User: Which surface does this minibinder cover on its target, a DUF3737 family protein from Bacteroides?

Target: MLRIEGKQIEAVDLDYLKREPDVIINTLNFELYSGLSIKQSIIDRLDLPAFLFHSEVVIRDCIIKEVQLSYCWFINGLEFTNNTILQEATFEAGGHNKKPFIMKENIFHGFLNFFDCQFGDTVYFSNNTLLEGCNLLGNKGEGYETLFDNGIIQHGNKGKLDLE

Starting binder: MRNYRFLLHVRHDDETGRARATVKLLDDGDEVQIEVEFEAPRRSDAMRLALDIQPIISALLGDDVELDVVRMKKRRRELSIEFDLRR

In silico complex, binder last:
């Protein structure tokens, strides 16, 4: 389990993961076998596109400038709770979770992108503030619509959840 | 120490479900190219399958391989990743 707690980090990216002794990773195909826990931290870039996360991913109580998690597989789910994102966040073409995908009590200052997601287990999306909206529930009919194989539970959000 | 450049390019057609992954291994002006056509439901499935080509090539080279991502380009139907590979 990689634990990042109470830190100020310029980038959590492949190079960061490769330097950490508690990380079990295949850097050829971007498969992370160890869990990832990021708490109470300030991060400029969370930048792990095309990663397959085999274990839990917990991101809680953080301030993050930009999130790039496109093409990511969250096999053991995601907890993304009580974070403030200062710019854009993208989970485009992601999901593939066999455990809940949880986003609660976050503040997104930039657009939150879920284009082409395939969610294999329940998505919980509640009490988030979206200053520039997101496309979780609709993408203007541009194809590749987000799939919810086990549904979505959403409530208490402020901001648009669809592009119409 | 030898340096190779890997280029992985994945293209997916959402109307047909056809995907193409092209892997180029570039060494001092020479290249070896592998091209695979397959079916995948979405871009994410195609990308995941294509990424598994890289470990196979590494195993065929018989080396401890270290990859550094040089560039990632993302478009609606395609993804390109360029790596430096060191032995």
């Amino acid at each position: 389990m990689l634990r990042i707690e109470g830190k100020q980090i310029e980038a959590v990216d492949l190079d960061y993961l490769k330097r950490e002794p508690d990380v079990i990773i295949n850097t050829l195909n971007f498969e992370l076998y160890s869990g990832l826990s990021i708490k109470q931290s300030i991060i400029d870039r969370l930048d792990l596109p095309a990663f397959l996360f085999h274990s839990e991913v917990v991101i809680r109580d953080c301030i993050i400038k930009e999130v790039q998690l496109s093409y990511c597989w969250f096999i053991n789910g995601l907890e993304f709770t009580n974070n403030t994102i200062l710019q854009e966040a993208t989970f485009e073409a992601g999901g593939h979770n066999k455990k809940p995908f949880i986003m609660k009590e976050n503040i997104f200052h930039g657009f939150l992108n879920f284009f082409d997601c395939q969610f294999g287990d329940t998505v919980y999306f509640s009490n988030n503030t979206l200053l520039e909206g997101c496309n979780l529930l609709g993408n203007k009919g541009e194809g590749y619509e987000t799939l919810f194989d086990n549904g979505i539970i959403q409530h208490g959000n402020k901001g648009k959840l669809d592009l119409e | 120490m030898r340096n190779y450049r890997f280029l992985l390019h994945v293209r997916h057609d959402d109307e047909t479900g056809r995907a193409r992954a092209t892997v180029k291994l570039l060494d001092d002006g020479d290249e070896v190219q592998i091209e695979v056509e397959f079916e995948a439901p979405r871009r994410s499935d195609a990308m995941r399958l294509a990424l598994d080509i890289q470990p196979i090539i590494s195993a065929l080279l018989g080396d401890d391989v270290e990859l550094d991502v040089v560039r990632m380009k993302k478009r609606r139907r395609e993804l390109s990743i360029e790596f430096d590979l060191r032995r």

Model: It covers mostly loops, where the target presents Leu28, Phe30, Tyr71, Trp73 and Tyr144 alongside the acidic Glu31, Glu92 and Asp116. The binder meets them mainly with its first helix, fourth strand and nearby loops. Every structure here, and every gain, loss or neutral effect, is a computational estimate rather than a measurement.

User: What does His12Tyr + Met47His + Phe83Tyr do to the binder? His12 grazes target Tyr144, Met47 rests on Tyr71, and Phe83 lies against Phe30.

Model: It is predicted to diminish binding sharply. His47 still meets target Tyr71, but Tyr12 has no steady partner and Tyr83 hardly reaches Phe30. Added polarity may suit these aromatic contacts poorly, though no single mutation can be blamed.

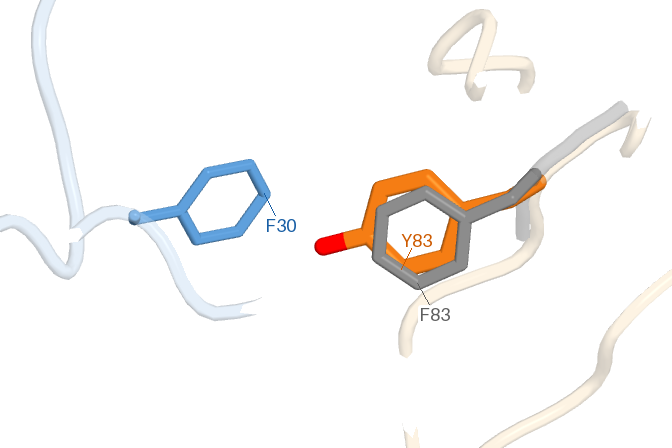
Phe83Tyr beside target Phe30, with the old side chain gray, the new one orange and target residues blue. Only one of the repeated predictions is pictured each time, with dashes for its possible hydrogen bonds; the description keeps to bonds found in a majority of the models.

User: What about Met47Ile alone, against target Tyr71?

Model: Predicted binding diminishes. Ile47 keeps the contact, so being hydrophobic is apparently not enough. Flexible, unbranched methionine may fit the ring better.

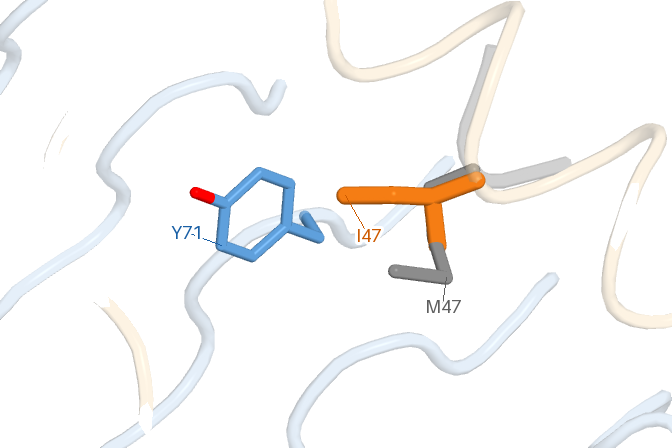
Met47Ile beside target Tyr71.

User: And Arg48Tyr? The arginine hydrogen-bonds to the target backbone at Asn29 and Ala50, pairs with Glu31, and leans on Leu52 and Trp73.

Model: This is also predicted to diminish binding. Tyrosine retains the Leu52 and Trp73 contacts but loses the hydrogen bonds and salt bridge, suggesting that arginine's charged tip matters.

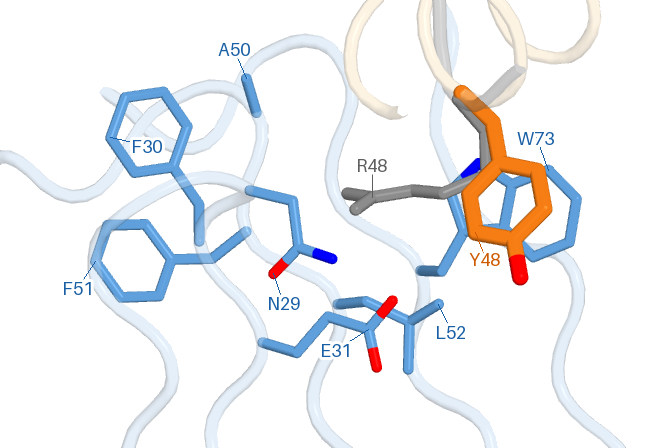
Arg48Tyr among target Asn29, Glu31, Ala50, Leu52 and Trp73.

User: Suppose Arg43Tyr + Met47Ala + Arg48Met. Besides the contacts of Met47 and Arg48, this involves Arg43's salt bridges to target Glu92 and Asp116 and its contacts with Tyr71, Phe115 and Tyr144.

Model: Binding is predicted to diminish greatly, and no reliable bound arrangement emerges. Stripping three interface side chains together probably costs too much, but their shares are unknown.

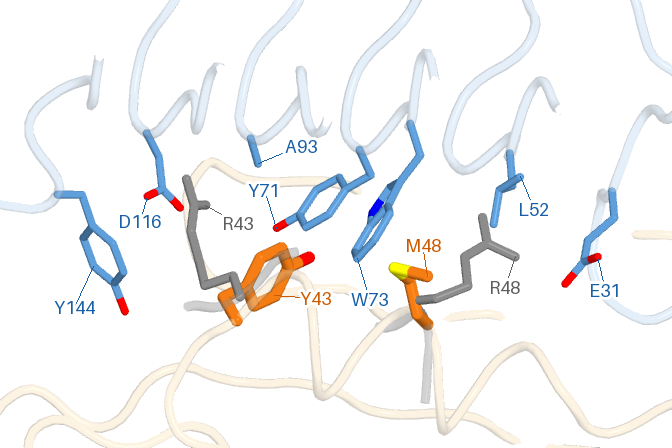
Arg43Tyr and Arg48Met, laid onto the earlier design's pose, near target Glu31, Tyr71, Trp73 and Asp116.

User: How does Met47Gln + Arg76Gln + Ile81Ala fare? Met47 sits on target Tyr71, Arg76 on Phe115, and Ile81 just brushes Phe30.

Model: The set is predicted to diminish binding. Gln47 stays on Tyr71, while Gln76 and Ala81 have no lasting target contact. Reduced cover of the aromatic rings is a possible cause.

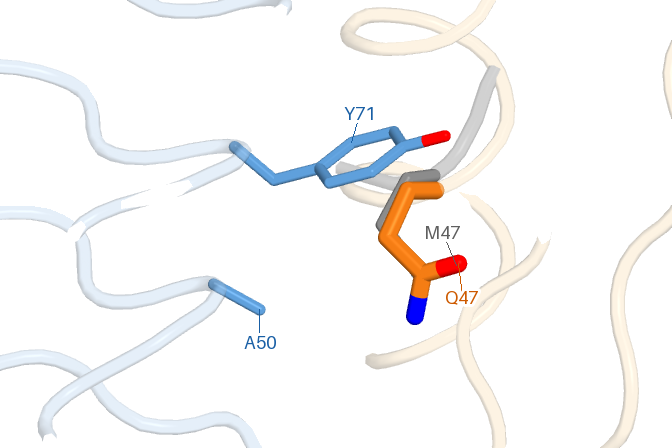
Met47Gln near target Ala50 and Tyr71.

User: What if Arg76Lys alters that contact with target Phe115?

Model: Predicted binding is essentially unchanged. Lysine only skims target Phe115 and Glu142, so close packing here seems dispensable in this design. The starting binder remains the current lead.

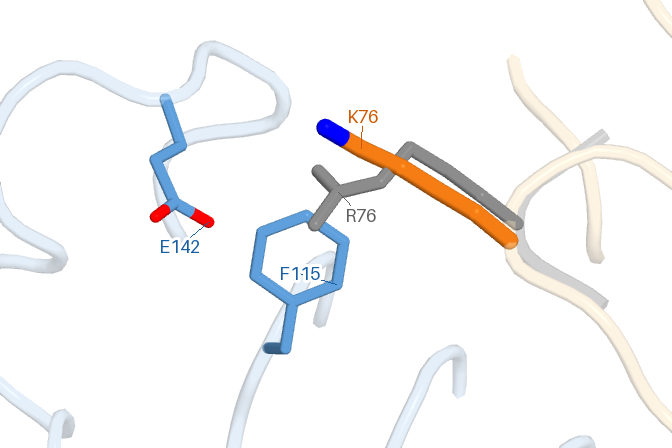
Arg76Lys near target Phe115 and Glu142.

User: What about Met72Val + Lys74Pro + Arg77Asn? Met72 touches target Pro49, Lys74 engages Ser70, Tyr71 and Glu92, and Arg77 has no regular partner.

Model: The trio is predicted to boost binding and becomes the current lead. Val72 meets target Phe30, Pro74 nestles against Pro49, Gln68 and Tyr71, and Asn77 grazes Tyr71. Compact side chains may seat the strand better, outweighing the lost Glu92 salt bridge, though the credit cannot be divided.

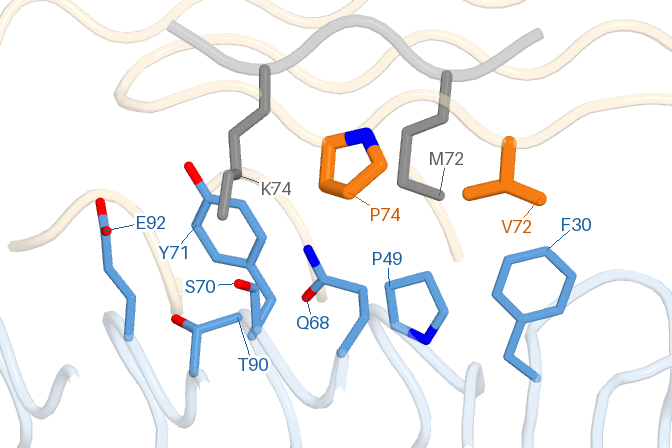
Lys74Pro and Met72Val near target Phe30, Pro49, Gln68 and Tyr71.

User: On that background, what does Leu51Lys do? The leucine covers target Asn29 and Phe30.

Model: It is predicted to diminish binding. Lysine keeps both contacts and hydrogen-bonds to the target's Ala50 backbone, but binder Arg48 loses its own bond there. Placing a charge beside Phe30 may also be costly.

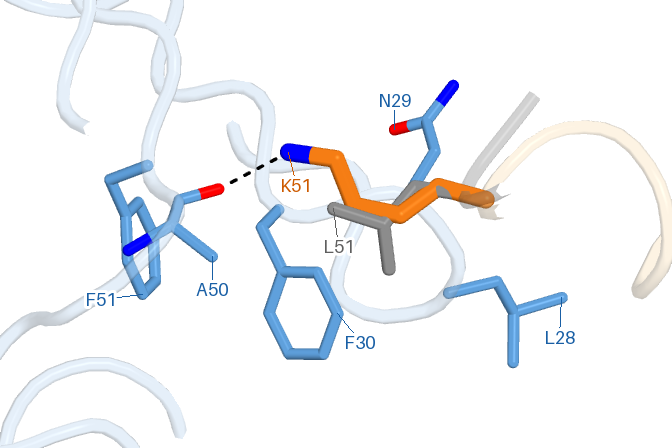
Leu51Lys near target Asn29, Phe30 and Ala50.

User: And Gly17Arg, where the glycine has no steady target contact?

Model: A boost in binding is predicted, so Arg17 joins the current lead. It lightly touches target Tyr144, and binder Val69 gains a backbone hydrogen bond to target Lys18. These small changes explain little; replacing glycine might also steady the binder's strand.

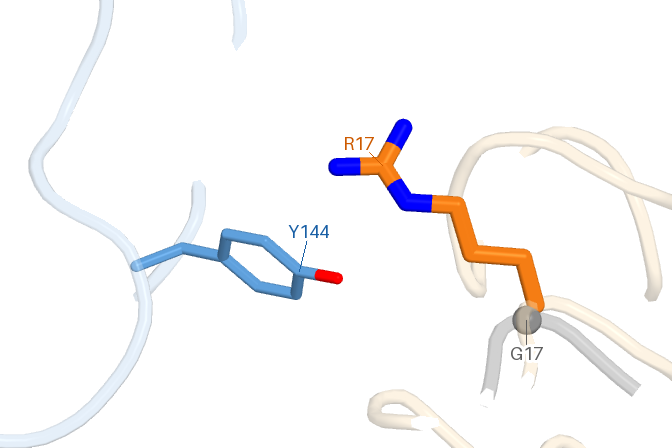
Gly17Arg beside target Tyr144.

User: What happens with Pro74Trp, given proline's contacts with target Pro49, Gln68 and Tyr71?

Model: Predicted binding diminishes steeply. Tryptophan keeps only Pro49, and binder Val69 loses its hold on target Lys18 and Phe30. The large ring probably displaces the strand.

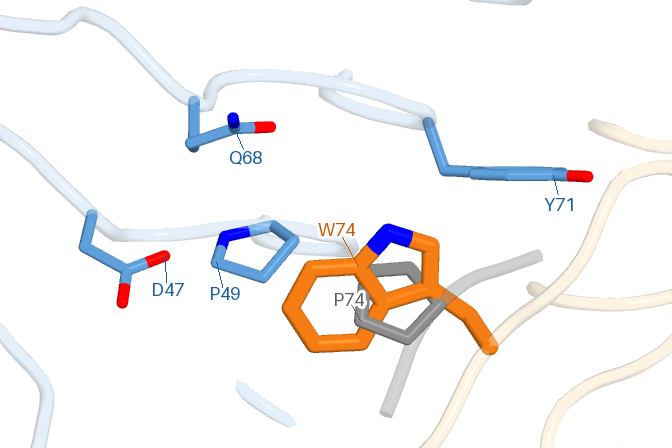
Pro74Trp near target Asp47, Pro49, Gln68 and Tyr71.

User: Consider Val69Leu + Arg76Gln + Ile81Phe. Val69 contacts target Leu14, Lys18, Leu28 and Phe30. Arg76 now engages Tyr71, Glu92 and Phe115, and Ile81 rests on Phe30.

Model: This trial is predicted to diminish binding markedly. Leu69 retains only Phe30 and Gln76 disengages, although Phe81 reaches Phe30 and Ala50. Crowding around Phe30, the lost Glu92 salt bridge, or both could be responsible.

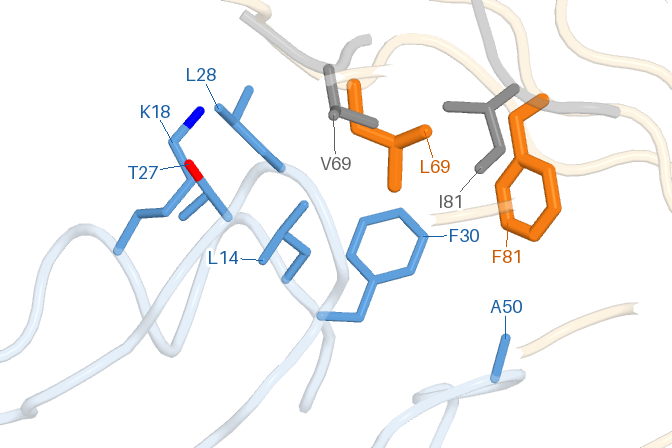
Val69Leu and Ile81Phe near target Leu14, Leu28, Phe30 and Ala50.

User: And Arg42Gly + Arg43Met + Leu51Gln? Both arginines pair with target Asp116. Arg42 also lies along Gln118, Tyr144 and Leu147, Arg43 meets Glu92 and Phe115, and Leu51 covers Asn29 and Phe30.

Model: Binding is predicted to diminish severely, with no dependable placement of the binder. Removing both partners of Asp116 while making position 51 polar plausibly weakens two patches at once.

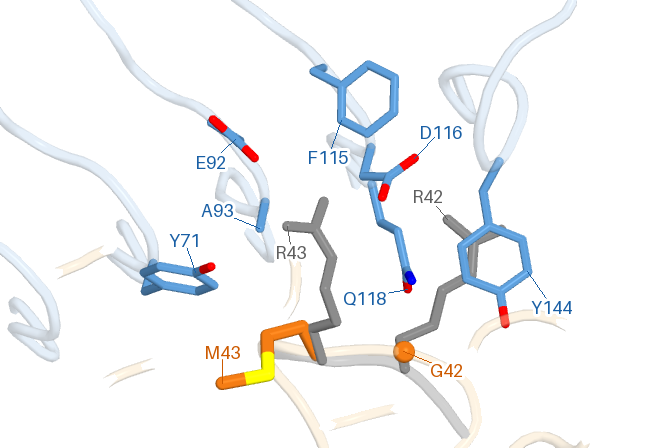
Arg43Met and Arg42Gly near target Glu92, Asp116, Gln118 and Tyr144.

User: What about Asp14Pro + Arg43Ser + Asp45Glu? Asp14 packs and backbone-bonds with target Tyr144, Arg43 pairs with Glu92 and Asp116, and Asp45 barely reaches Trp73.

Model: Together they are predicted to boost binding, and all enter the current lead. Pro14 preserves the Tyr144 contacts, while Ser43 makes only glancing ones. The longer Glu45 lies on Trp73 and hydrogen-bonds to Gln118, and binder Ser44 gains bonds to target Trp73 and Ala93. These gains may offset the lost salt bridges, so Arg43 is replaceable in this combination.

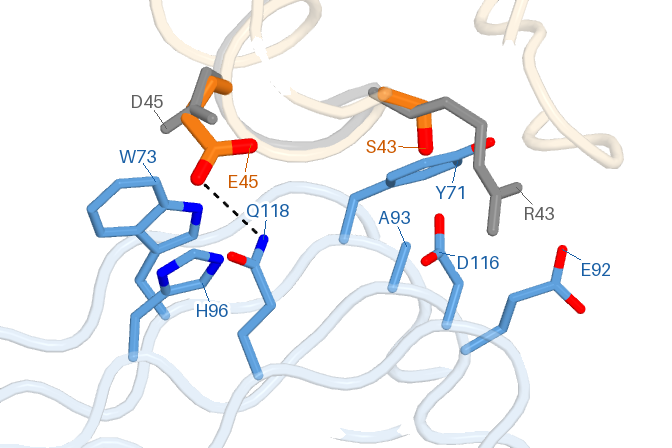
Arg43Ser and Asp45Glu near target Trp73, Glu92, Asp116 and Gln118.

User: How about Arg42Ile? The arginine pairs with target Asp116, bonds to the Glu145 backbone, and touches Gln118, Tyr144 and Leu147.

Model: The mutation is predicted to diminish binding. Isoleucine keeps only Gln118 and Tyr144, which suggests this position needs arginine's reach and charge.

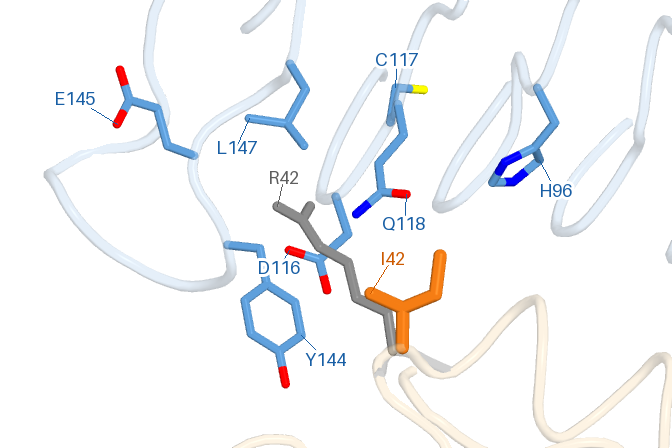
Arg42Ile near target Asp116, Gln118, Tyr144, Glu145 and Leu147.

User: What does His12Tyr + Asp52Asn + Ile81Val do? His12 grazes target Tyr144, Asp52 sits near the like-charged Glu31, and Ile81 touches Phe30.

Model: It is predicted to boost binding and becomes the current lead. Tyr12 and Val81 preserve their predecessors' contacts, while Asn52 hydrogen-bonds to target Asn29. Relief of charge repulsion is a plausible reason, though that mutation is not tested alone.

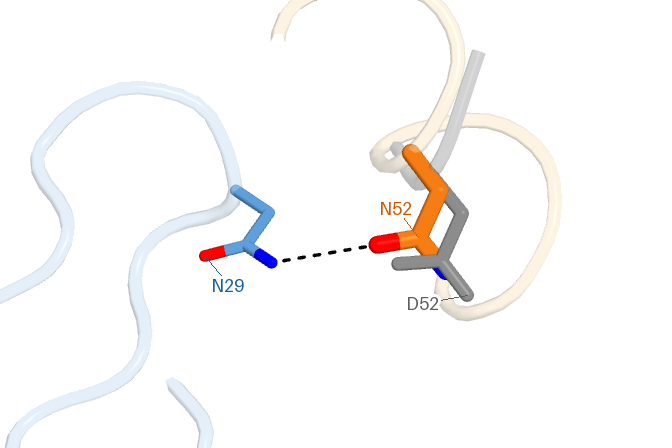
Asp52Asn beside target Asn29.

User: Which design is best overall?

Model: That last one, which is predicted to bind far better than the start, with a confidently modelled interface.

Final binder: MRNYRFLLHVRYDPETRRARATVKLLDDGDEVQIEVEFEAPRSSEAMRLALNIQPIISALLGDDVELDVVRVKPRRNELSVEFDLRR

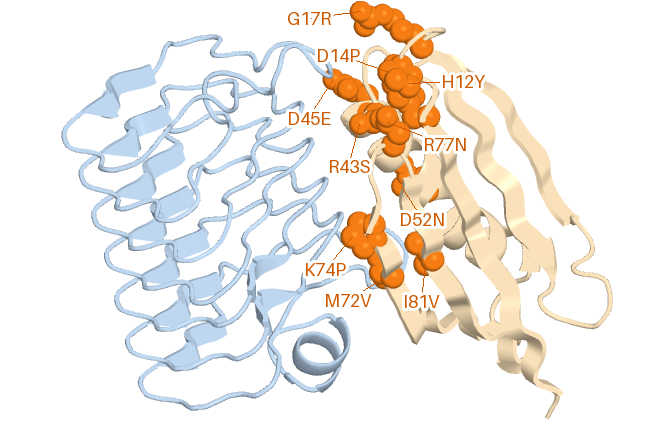
The final complex, with the target pale blue, the binder pale orange and side chains that differ from the start as orange spheres.

User: So what does this target want from a binder?

Model: The predictions favor binder Arg42 against target Asp116 and Tyr144, and Arg48 bonding to the target backbone beside Leu52 and Trp73. They favor methionine at binder position 47 on target Tyr71, leucine at 51 on Phe30, and arginine over glycine at 17 near Tyr144.

With support mostly from combined mutations, they also favor compact Val69, Val72, Pro74 and Val81 across the target's Leu28, Phe30 and Pro49 patch. The same holds for binder Ser44 and Glu45 near target Trp73, and neutral Asn52 at Asn29.

They disfavor giving up the arginine at binder position 42 or 48, placing a charge at 51, putting a bulky ring at 74 and, less certainly, enlarging side chains around target Phe30.